The target was a dihydrofolate reductase family protein.

Target sequence: MGRLIVSTTVSLDGYVNDAGGSLDWAAPDEQMHAFINARLSGIGTFLFGRRLYETMRVWDEVDVSDSPAMAEFAELWAAADKIVYSSSLDSVDTARTTLERTFDADAVRAFVEASDRDVEVGGPTLAATAFGAGIVDELSVYVAPVVLGGGTRLLPDGVRFDLELVDEHRFADGTVYLSYRVR

Starting minibinder, 68 residues: GKLDLDNGPAAPLLDRMIYKLRDFVKRQIKKNPKGSKKWKHNKRMLKYIKKHIAEDERMAREEIARQQ

Modelled complex:
């Protein structure tokens, strides 16, 4: 039985992008990228909104063979099953990709429970819905050593749940990886 | 309920790799002779990557404004 995982880099004060909409402050170095890849290798299916899907497709088009971490990331992307949630896309044309028109929390929970491998939510929009519906099994964060003071929050207002720490790692740049089971 | 599957911010872990990819592609452009096949391809990819970053950042700002 798989788990539904939300995983992201976040500021110390809980934002996934800054007030200007930028994520540049969160780009991983090679060591962190390799660490992230190791966690991604256990994911059988990614759940995407339209914009993240369209961004991720670029990884099919650039020759990244000179960077071992990027090459591994591109291979993980290509090999994974992907479910894209979009009301506006006519079709999807990448390997192992399915298009869904609605993000139905009960259907997602059933899919995850039937899965042999873990399922990861990509993006704060889907993550917020998953947290609000109480279907998230694991929250893994890379807490960057920055206070942003504004931006897009990782976690929705009005939702309370308890967490059990199950893994942690400190990076040289002051980033701390924390993995929690959601009770 | 106002879930926007199509226009919400792309964020989080996976999307931030695009900034690293942008910088890598910039280096690949410098590495190849101007006008070569690889140079032209990487120039096209850089334009595409920059466009996606700009759209993502704009939509994120719009979403933040809607939450005000």
């Amino acid at each position: 039985m798989g788990r539904l995982i939300v995983s992201t880099t976040v500021s110390l004060d809980g934002y996934v992008n800054d007030a200007g909409g930028s994520l540049d402050w969160a780009a991983p170095d090679e060591q962190m990228h390799a660490f992230i890849n190791a966690r991604l290798s256990g994911i059988g299916t990614f759940l995407f909104g339209r914009r993240l899907y369209e961004t991720m497709r670029v990884w099919d088009e650039v020759d990244v063979s000179d960077s071992p971490a990027m090459a591994e990331f591109a291979e993980l992307w290509a090999a994974a099953d992907k479910i894209v949630y979009s009301s506006s896309l006519d079709s999807v044309d990448t390997a192992r990709t399915t298009l869904e028109r609605t993000f139905d929390a009960d259907a997602v929970r059933a899919f995850v429970e039937a899965s042999d491998r873990d399922v990861e939510v990509g993006g704060p929009t889907l993550a917020a819905t998953a947290f609000g519906a109480g279907i998230v099994d694991e929250l893994s964060v890379y807490v960057a050593p920055v206070v942003l003071g504004g931006g897009t929050r990782l976690l929705p207002d009005g939702v309370r749940f308890d967490l059990e720490l199950v893994d942690e790692h400190r990076f040289a740049d002051g980033t701390v990886y924390l993995s929690y089971r959601v009770r | 309920g106002k879930l926007d599957l199509d226009n919400g911010p792309a964020a989080p872990l996976l999307d931030r790799m695009i900034y690293k990819l942008r910088d890598f592609v910039k280096r690949q452009i410098k590495k190849n002779p101007k006008g070569s096949k690889k140079w032209k391809h990487n120039k096209r990819m850089l334009k595409y990557i920059k466009k996606h970053i700009a759209e993502d950042e704009r939509m994120a700002r719009e979403e933040i404004a809607r939450q005000q």

All structures and binding outcomes here were predicted by computation, and none was measured in an experiment.

The first variant put K20Q into the starting binder, which served as the initial reference. In the binder's first helix, K20 had formed a salt bridge with target E30, hydrogen-bonded to H33 and rested against H33 and M70. The variant was predicted to bind more tightly. Q20 gave up the salt bridge but kept the other contacts and reached target P28, hydrogen-bonding to its backbone. A shorter, neutral amide probably suited this spot, enough to offset the bonds that binder D6 and N7 lost with target R50. K20Q was carried forward in the new reference.

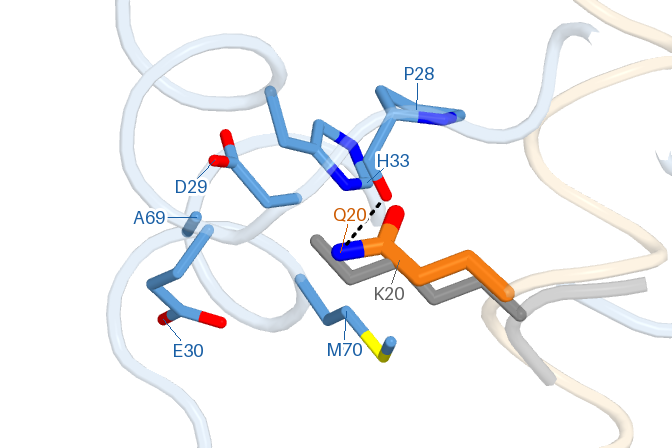
K20Q near target P28, E30, H33 and M70, with the old side chain in gray, the new one in orange and target residues in blue. Each close-up shows one of several predicted models, with close polar atoms joined by dashes; the text counts only contacts that most of the models share.

E57Y changed a residue in the binder's second helix that lay against target G21 and S22 and hydrogen-bonded to S22. Predicted binding stayed about the same. Y57 covered the same residues and bonded to target D24 instead, so one polar contact may simply have replaced another. The reference kept E57.

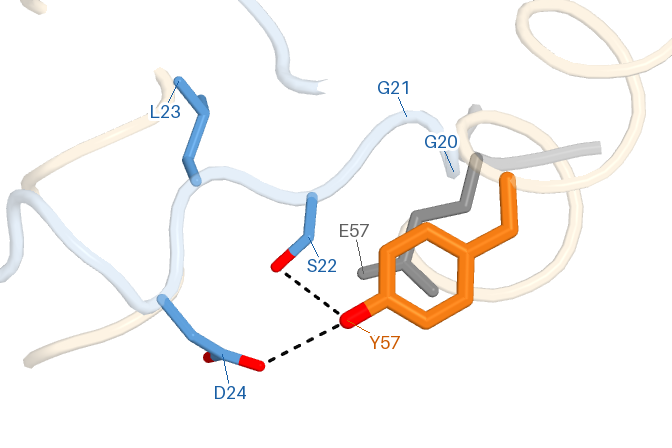
E57Y beside target G21, S22 and D24.

In the binder's N-terminal loop, L5R replaced a leucine that sat against target Y85 and S86 and shared a backbone hydrogen bond with R50. The modelled interface was comparable, and the swap was set aside. R5 lost those contacts and only grazed target T125, while binder N7 and H52 picked up contacts with target R51, which may have compensated.

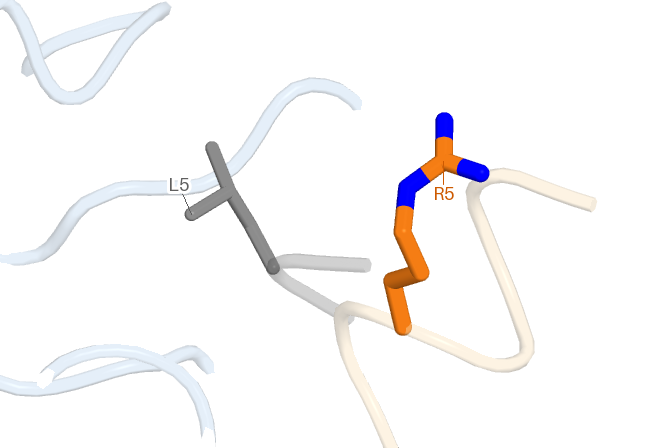
L5R, with the old binder superimposed on the new pose and no target residue near enough to draw.

P12L/L13H altered the point where the binder's loop enters its first helix. P12 had touched target L52, G122 and G123, and L13 had touched target S7, T8, I36 and Y142. The pair made little difference to predicted binding. L12 leaned on target L23 instead, and H13 kept the leucine's partners except I36. This junction appeared to accept different shapes, and the reference stood.

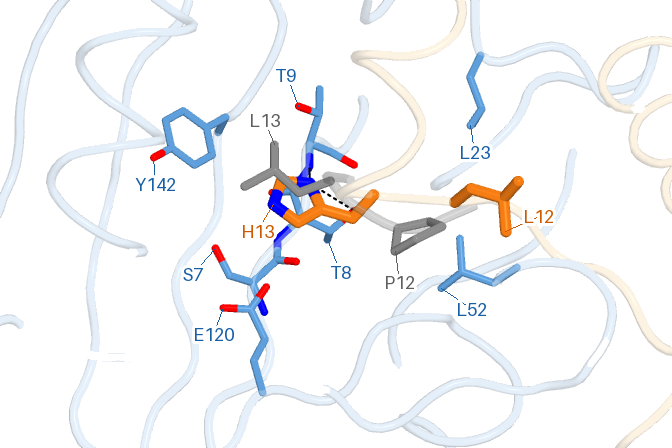
P12L/L13H among target S7, T8, L23, L52 and Y142.

E57H returned to the binder glutamate that lay over target G21 and S22. The variant was predicted to bind about as well as the reference and was not retained. H57 preserved the packing without the hydrogen bond to target S22, suggesting that this bond contributed little.

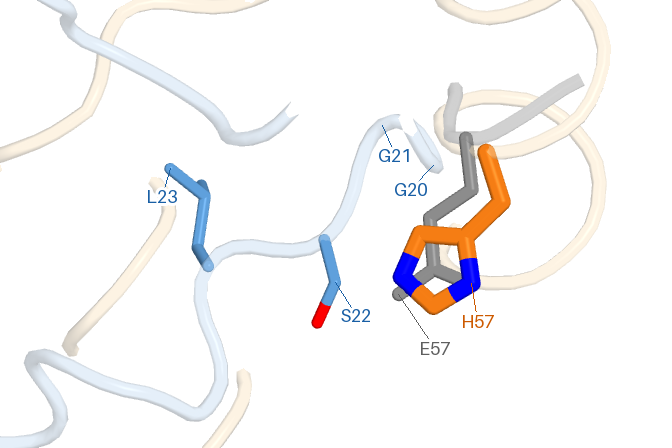
E57H next to target G21 and S22.

D56E lengthened an acidic side chain in the binder's second helix. D56 had engaged target R51 through packing, a salt bridge and a hydrogen bond from its own backbone. The modelled interface deteriorated. E56 still packed and paired with the arginine, but the backbone bond was gone, and new contacts elsewhere did not rescue the variant. Since the charge was unchanged, the extra methylene probably made for a poorer fit against target R51. D56 stayed.

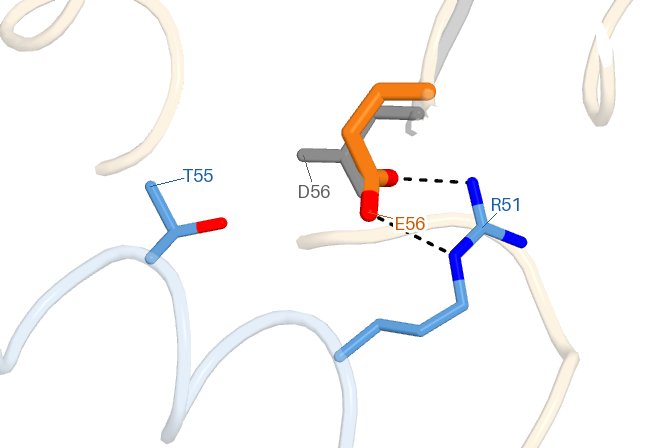
D56E with target R51 and T55.

L13I moved the branch point of a side chain at the start of the binder's first helix, where leucine had met target S7, T8, I36 and Y142. Predicted binding held steady. I13 retained those neighbours and added a backbone-to-backbone hydrogen bond with target S7, apparently too small a gain to separate two such similar residues. The reference kept L13.

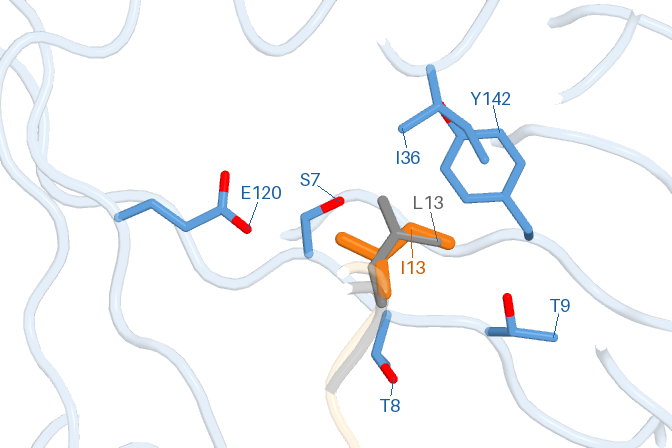
L13I among target S7, T8, I36 and Y142.

One position along that helix, L14V shortened a binder leucine lodged against target F46, F48, M56 and F73. The modelled interface was no better or worse. V14 still reached target M56 and F73 but fell short of F46 and F48, which suggested that this hydrophobic pocket did not have to be completely filled. The swap was not taken up.

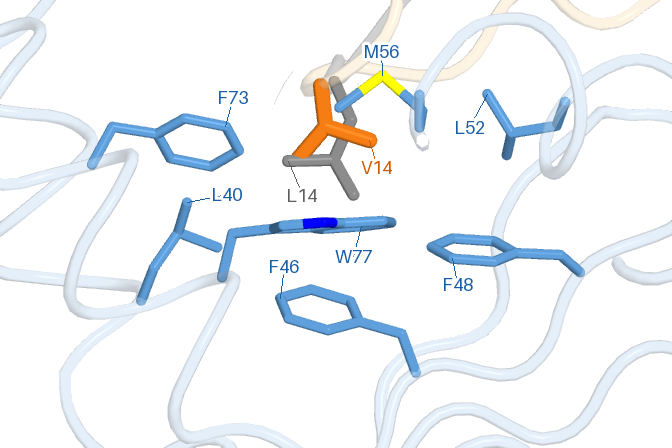
L14V near target F46, F48, M56 and F73.

L21R placed a positive charge in the binder's first helix, where leucine had nestled against target W59 and V62. This variant was predicted to bind more weakly and was dropped. R21 touched V62 but no longer W59, and binder Q20 and H41 lost their hydrogen bonds to the target backbone. A long, charged side chain was likely a poor match for this hydrophobic patch.

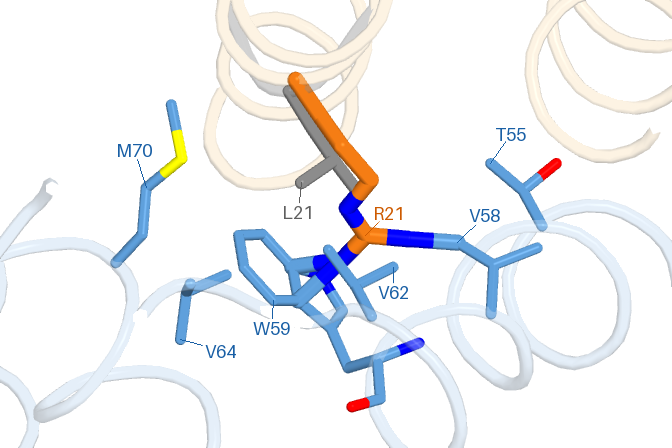
L21R facing target V58, W59 and V62.

M59L exchanged a methionine in the binder's second helix that rested on target R51. The modelled interface improved. L59 lay against the same arginine, while binder D6 and N7 regained their hydrogen bonds to target R50, and D6 its salt bridge. The local contacts did not explain the gain, though the less flexible leucine may have steadied this region. The reference became K20Q/M59L.

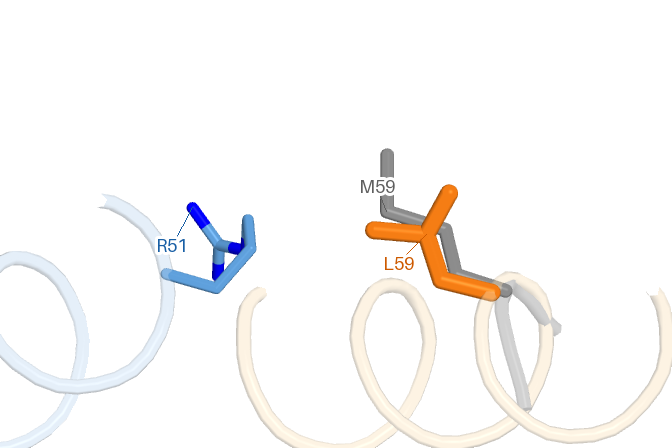
M59L against target R51.

P12G removed the binder's proline ring from its place against target L52, G122 and G123. Predicted binding was essentially unchanged. G12 made only glancing contact with target T8, G123 and P124, so the ring's packing seemed dispensable. The reference was left as it was.

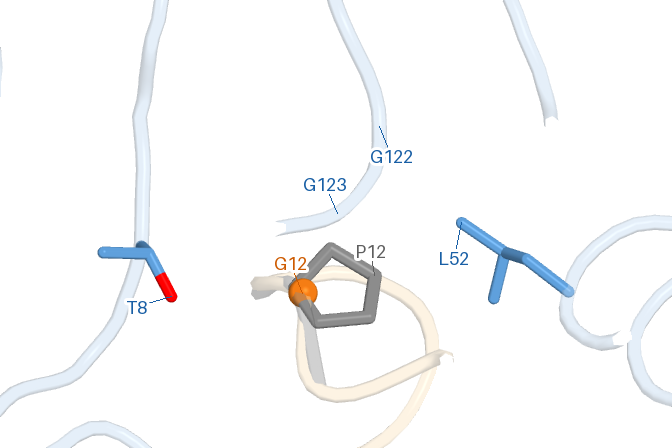
P12G near target T8, L52, G122 and G123.

With M17Y, an aromatic ring replaced a methionine of the binder's first helix that contacted target H33, I36 and F73. The modelled interface held level. Y17 added target P28 and W59 to those partners, but neighbouring binder I18 lost touch with target M56 and W59. The larger side chain may have gained its contacts at its neighbour's expense, and it was not adopted.

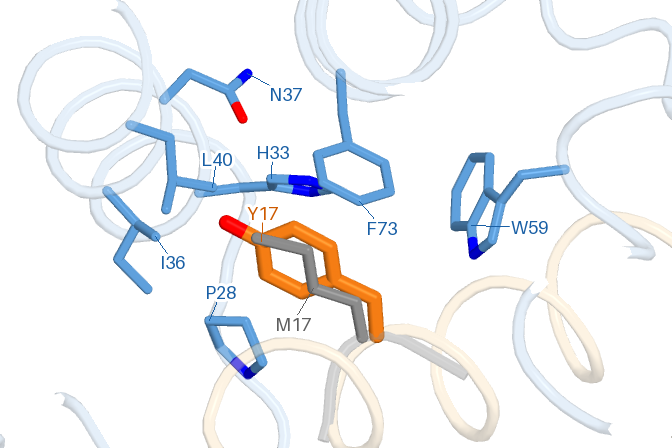
M17Y among target P28, H33, I36, W59 and F73.

L13T/I64M changed both binder helices. L13 had lain against target S7, T8, I36 and Y142, and I64 against target A19 and G151. No clear shift in binding was predicted. T13 contacted only target S7, where a hydrogen bond to the backbone perhaps made up for lost packing, and M64 kept the isoleucine's partners. Neither swap was carried forward.

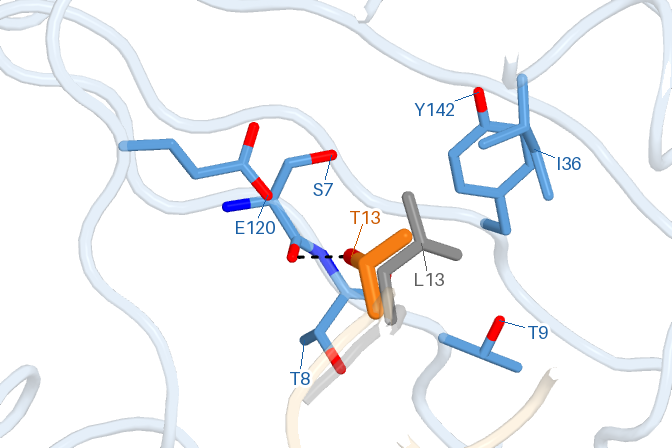
L13T beside target S7, T8, I36 and Y142.

P12G/R16A trimmed the binder around the start of its first helix. P12 had touched target L52, G122 and G123, while R16 had contacted target T9, A26 and P28, with hydrogen bonds to T9 and the A26 backbone. The variant was predicted to bind more tightly. G12 merely brushed the target, A16 touched only target A26, and binder L14 and Y19 gained contacts with target L52 and S22, respectively. Because P12G alone had been neutral, the gain pointed to R16A, either by itself or together with the glycine. Fitting a bulky charge here may have cost more than its hydrogen bonds returned, and alanine also favors a helix. Both swaps entered the reference.

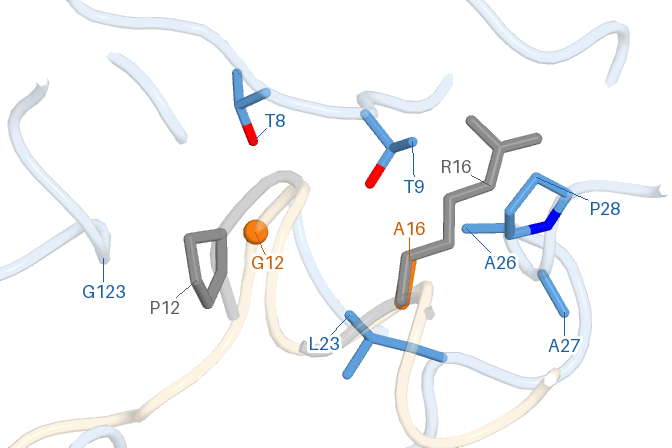
P12G/R16A near target T9, A26, P28 and G123.

In L13I/Q20E, the binder's L13 had been touching target S7, T8, I36 and Y142, and its Q20 had been hydrogen-bonded to target H33 and the P28 backbone. The modelled interface neither improved nor deteriorated appreciably. I13 kept the same partners. E20 held on to target H33 but lost the backbone bond and brought its charge close to target E30, changes apparently tolerated in this pairing. The reference did not change.

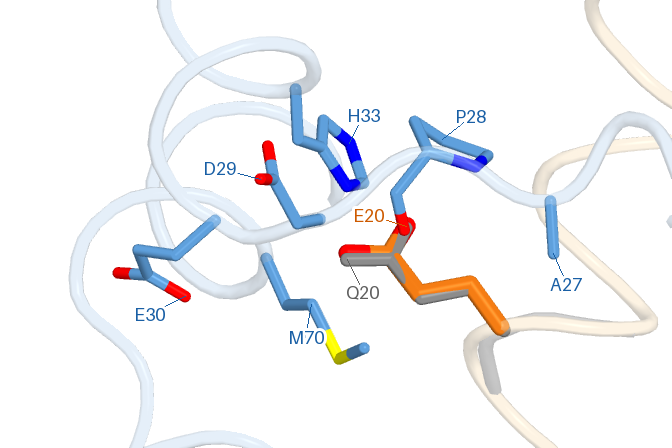
Q20E with target P28, E30, H33 and M70.

G8N added a side chain to the binder's loop, at a glycine that only skimmed target R51 and T125. Predicted binding remained similar. N8 settled against T125, a contact that seemed too modest to matter, and G8 was kept.

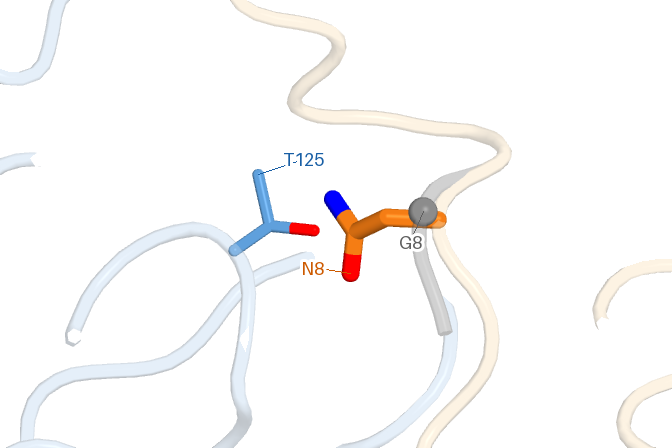
G8N beside target T125.

L13I was also run alone on this reference, at the binder leucine contacting target S7, T8, I36 and Y142. The variant was expected to bind about equally well. I13 met the same residues, consistent with a site indifferent to where the side chain branches. Leucine remained.

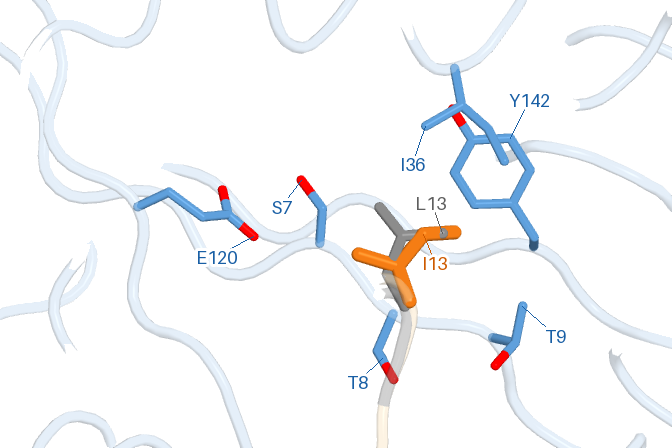
L13I next to target S7, T8, I36 and Y142.

L21D put a short acidic side chain into the binder's first helix, in place of the leucine lying against target W59 and V62. The modelled interface deteriorated, and the reference kept L21. D21 touched target W59 and hydrogen-bonded to it but lost V62, while binder I18 lost its own contact with W59. As with arginine at this position, the likely cost was a charge on a hydrophobic surface, which the new hydrogen bond did not repay.

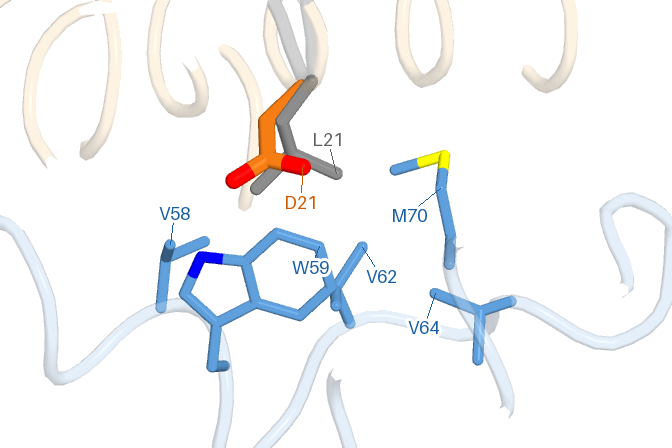
L21D facing target V58, W59 and V62.

The best design overall was the last reference, P12G/R16A/K20Q/M59L. It was predicted to bind far more tightly than the starting binder, and its interface was modelled with confidence.

Final sequence: GKLDLDNGPAAGLLDAMIYQLRDFVKRQIKKNPKGSKKWKHNKRMLKYIKKHIAEDERLAREEIARQQ

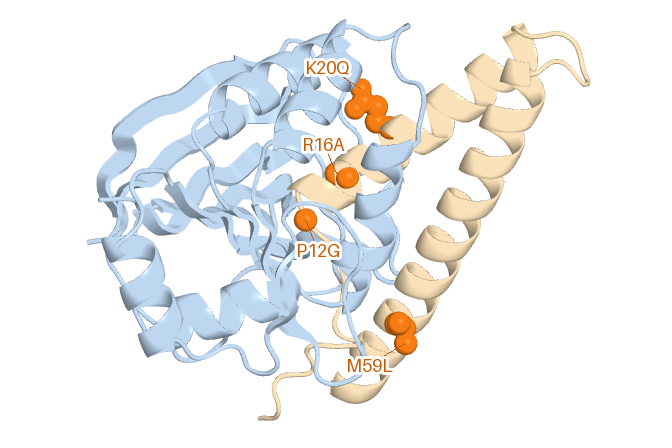
The whole final complex, with the target in pale blue, the binder in pale orange and the side chains changed by P12G/R16A/K20Q/M59L as orange spheres.

Taken together, the predictions favored a binder whose first helix presented a hydrophobic face to this target, with L13, L14, M17, I18 and L21 covering target residues including I36, F46, M56, W59, V62 and F73. Leucine was preferred over either charge at binder position 21. On the same helix, the models favored glutamine over lysine at position 20, where it bonded to target H33 and the P28 backbone, and a small alanine at position 16, tested only alongside glycine at 12. On the second helix, they favored a short aspartate at 56 and leucine at 59, both against target R51.

Binder positions 5, 8, 12, 13, 14, 17, 57 and 64 accepted the swaps tried with little predicted effect. Binder D6 against target R50 and S86 to S88, Y19 against target L23, and the salt bridges from binder R22 and K31 to target D24 and D66 also belonged to the final interface, but were never varied. The predictions argued against a charge at binder position 21, a longer acid at 56 and, probably, long basic side chains at 16 and 20.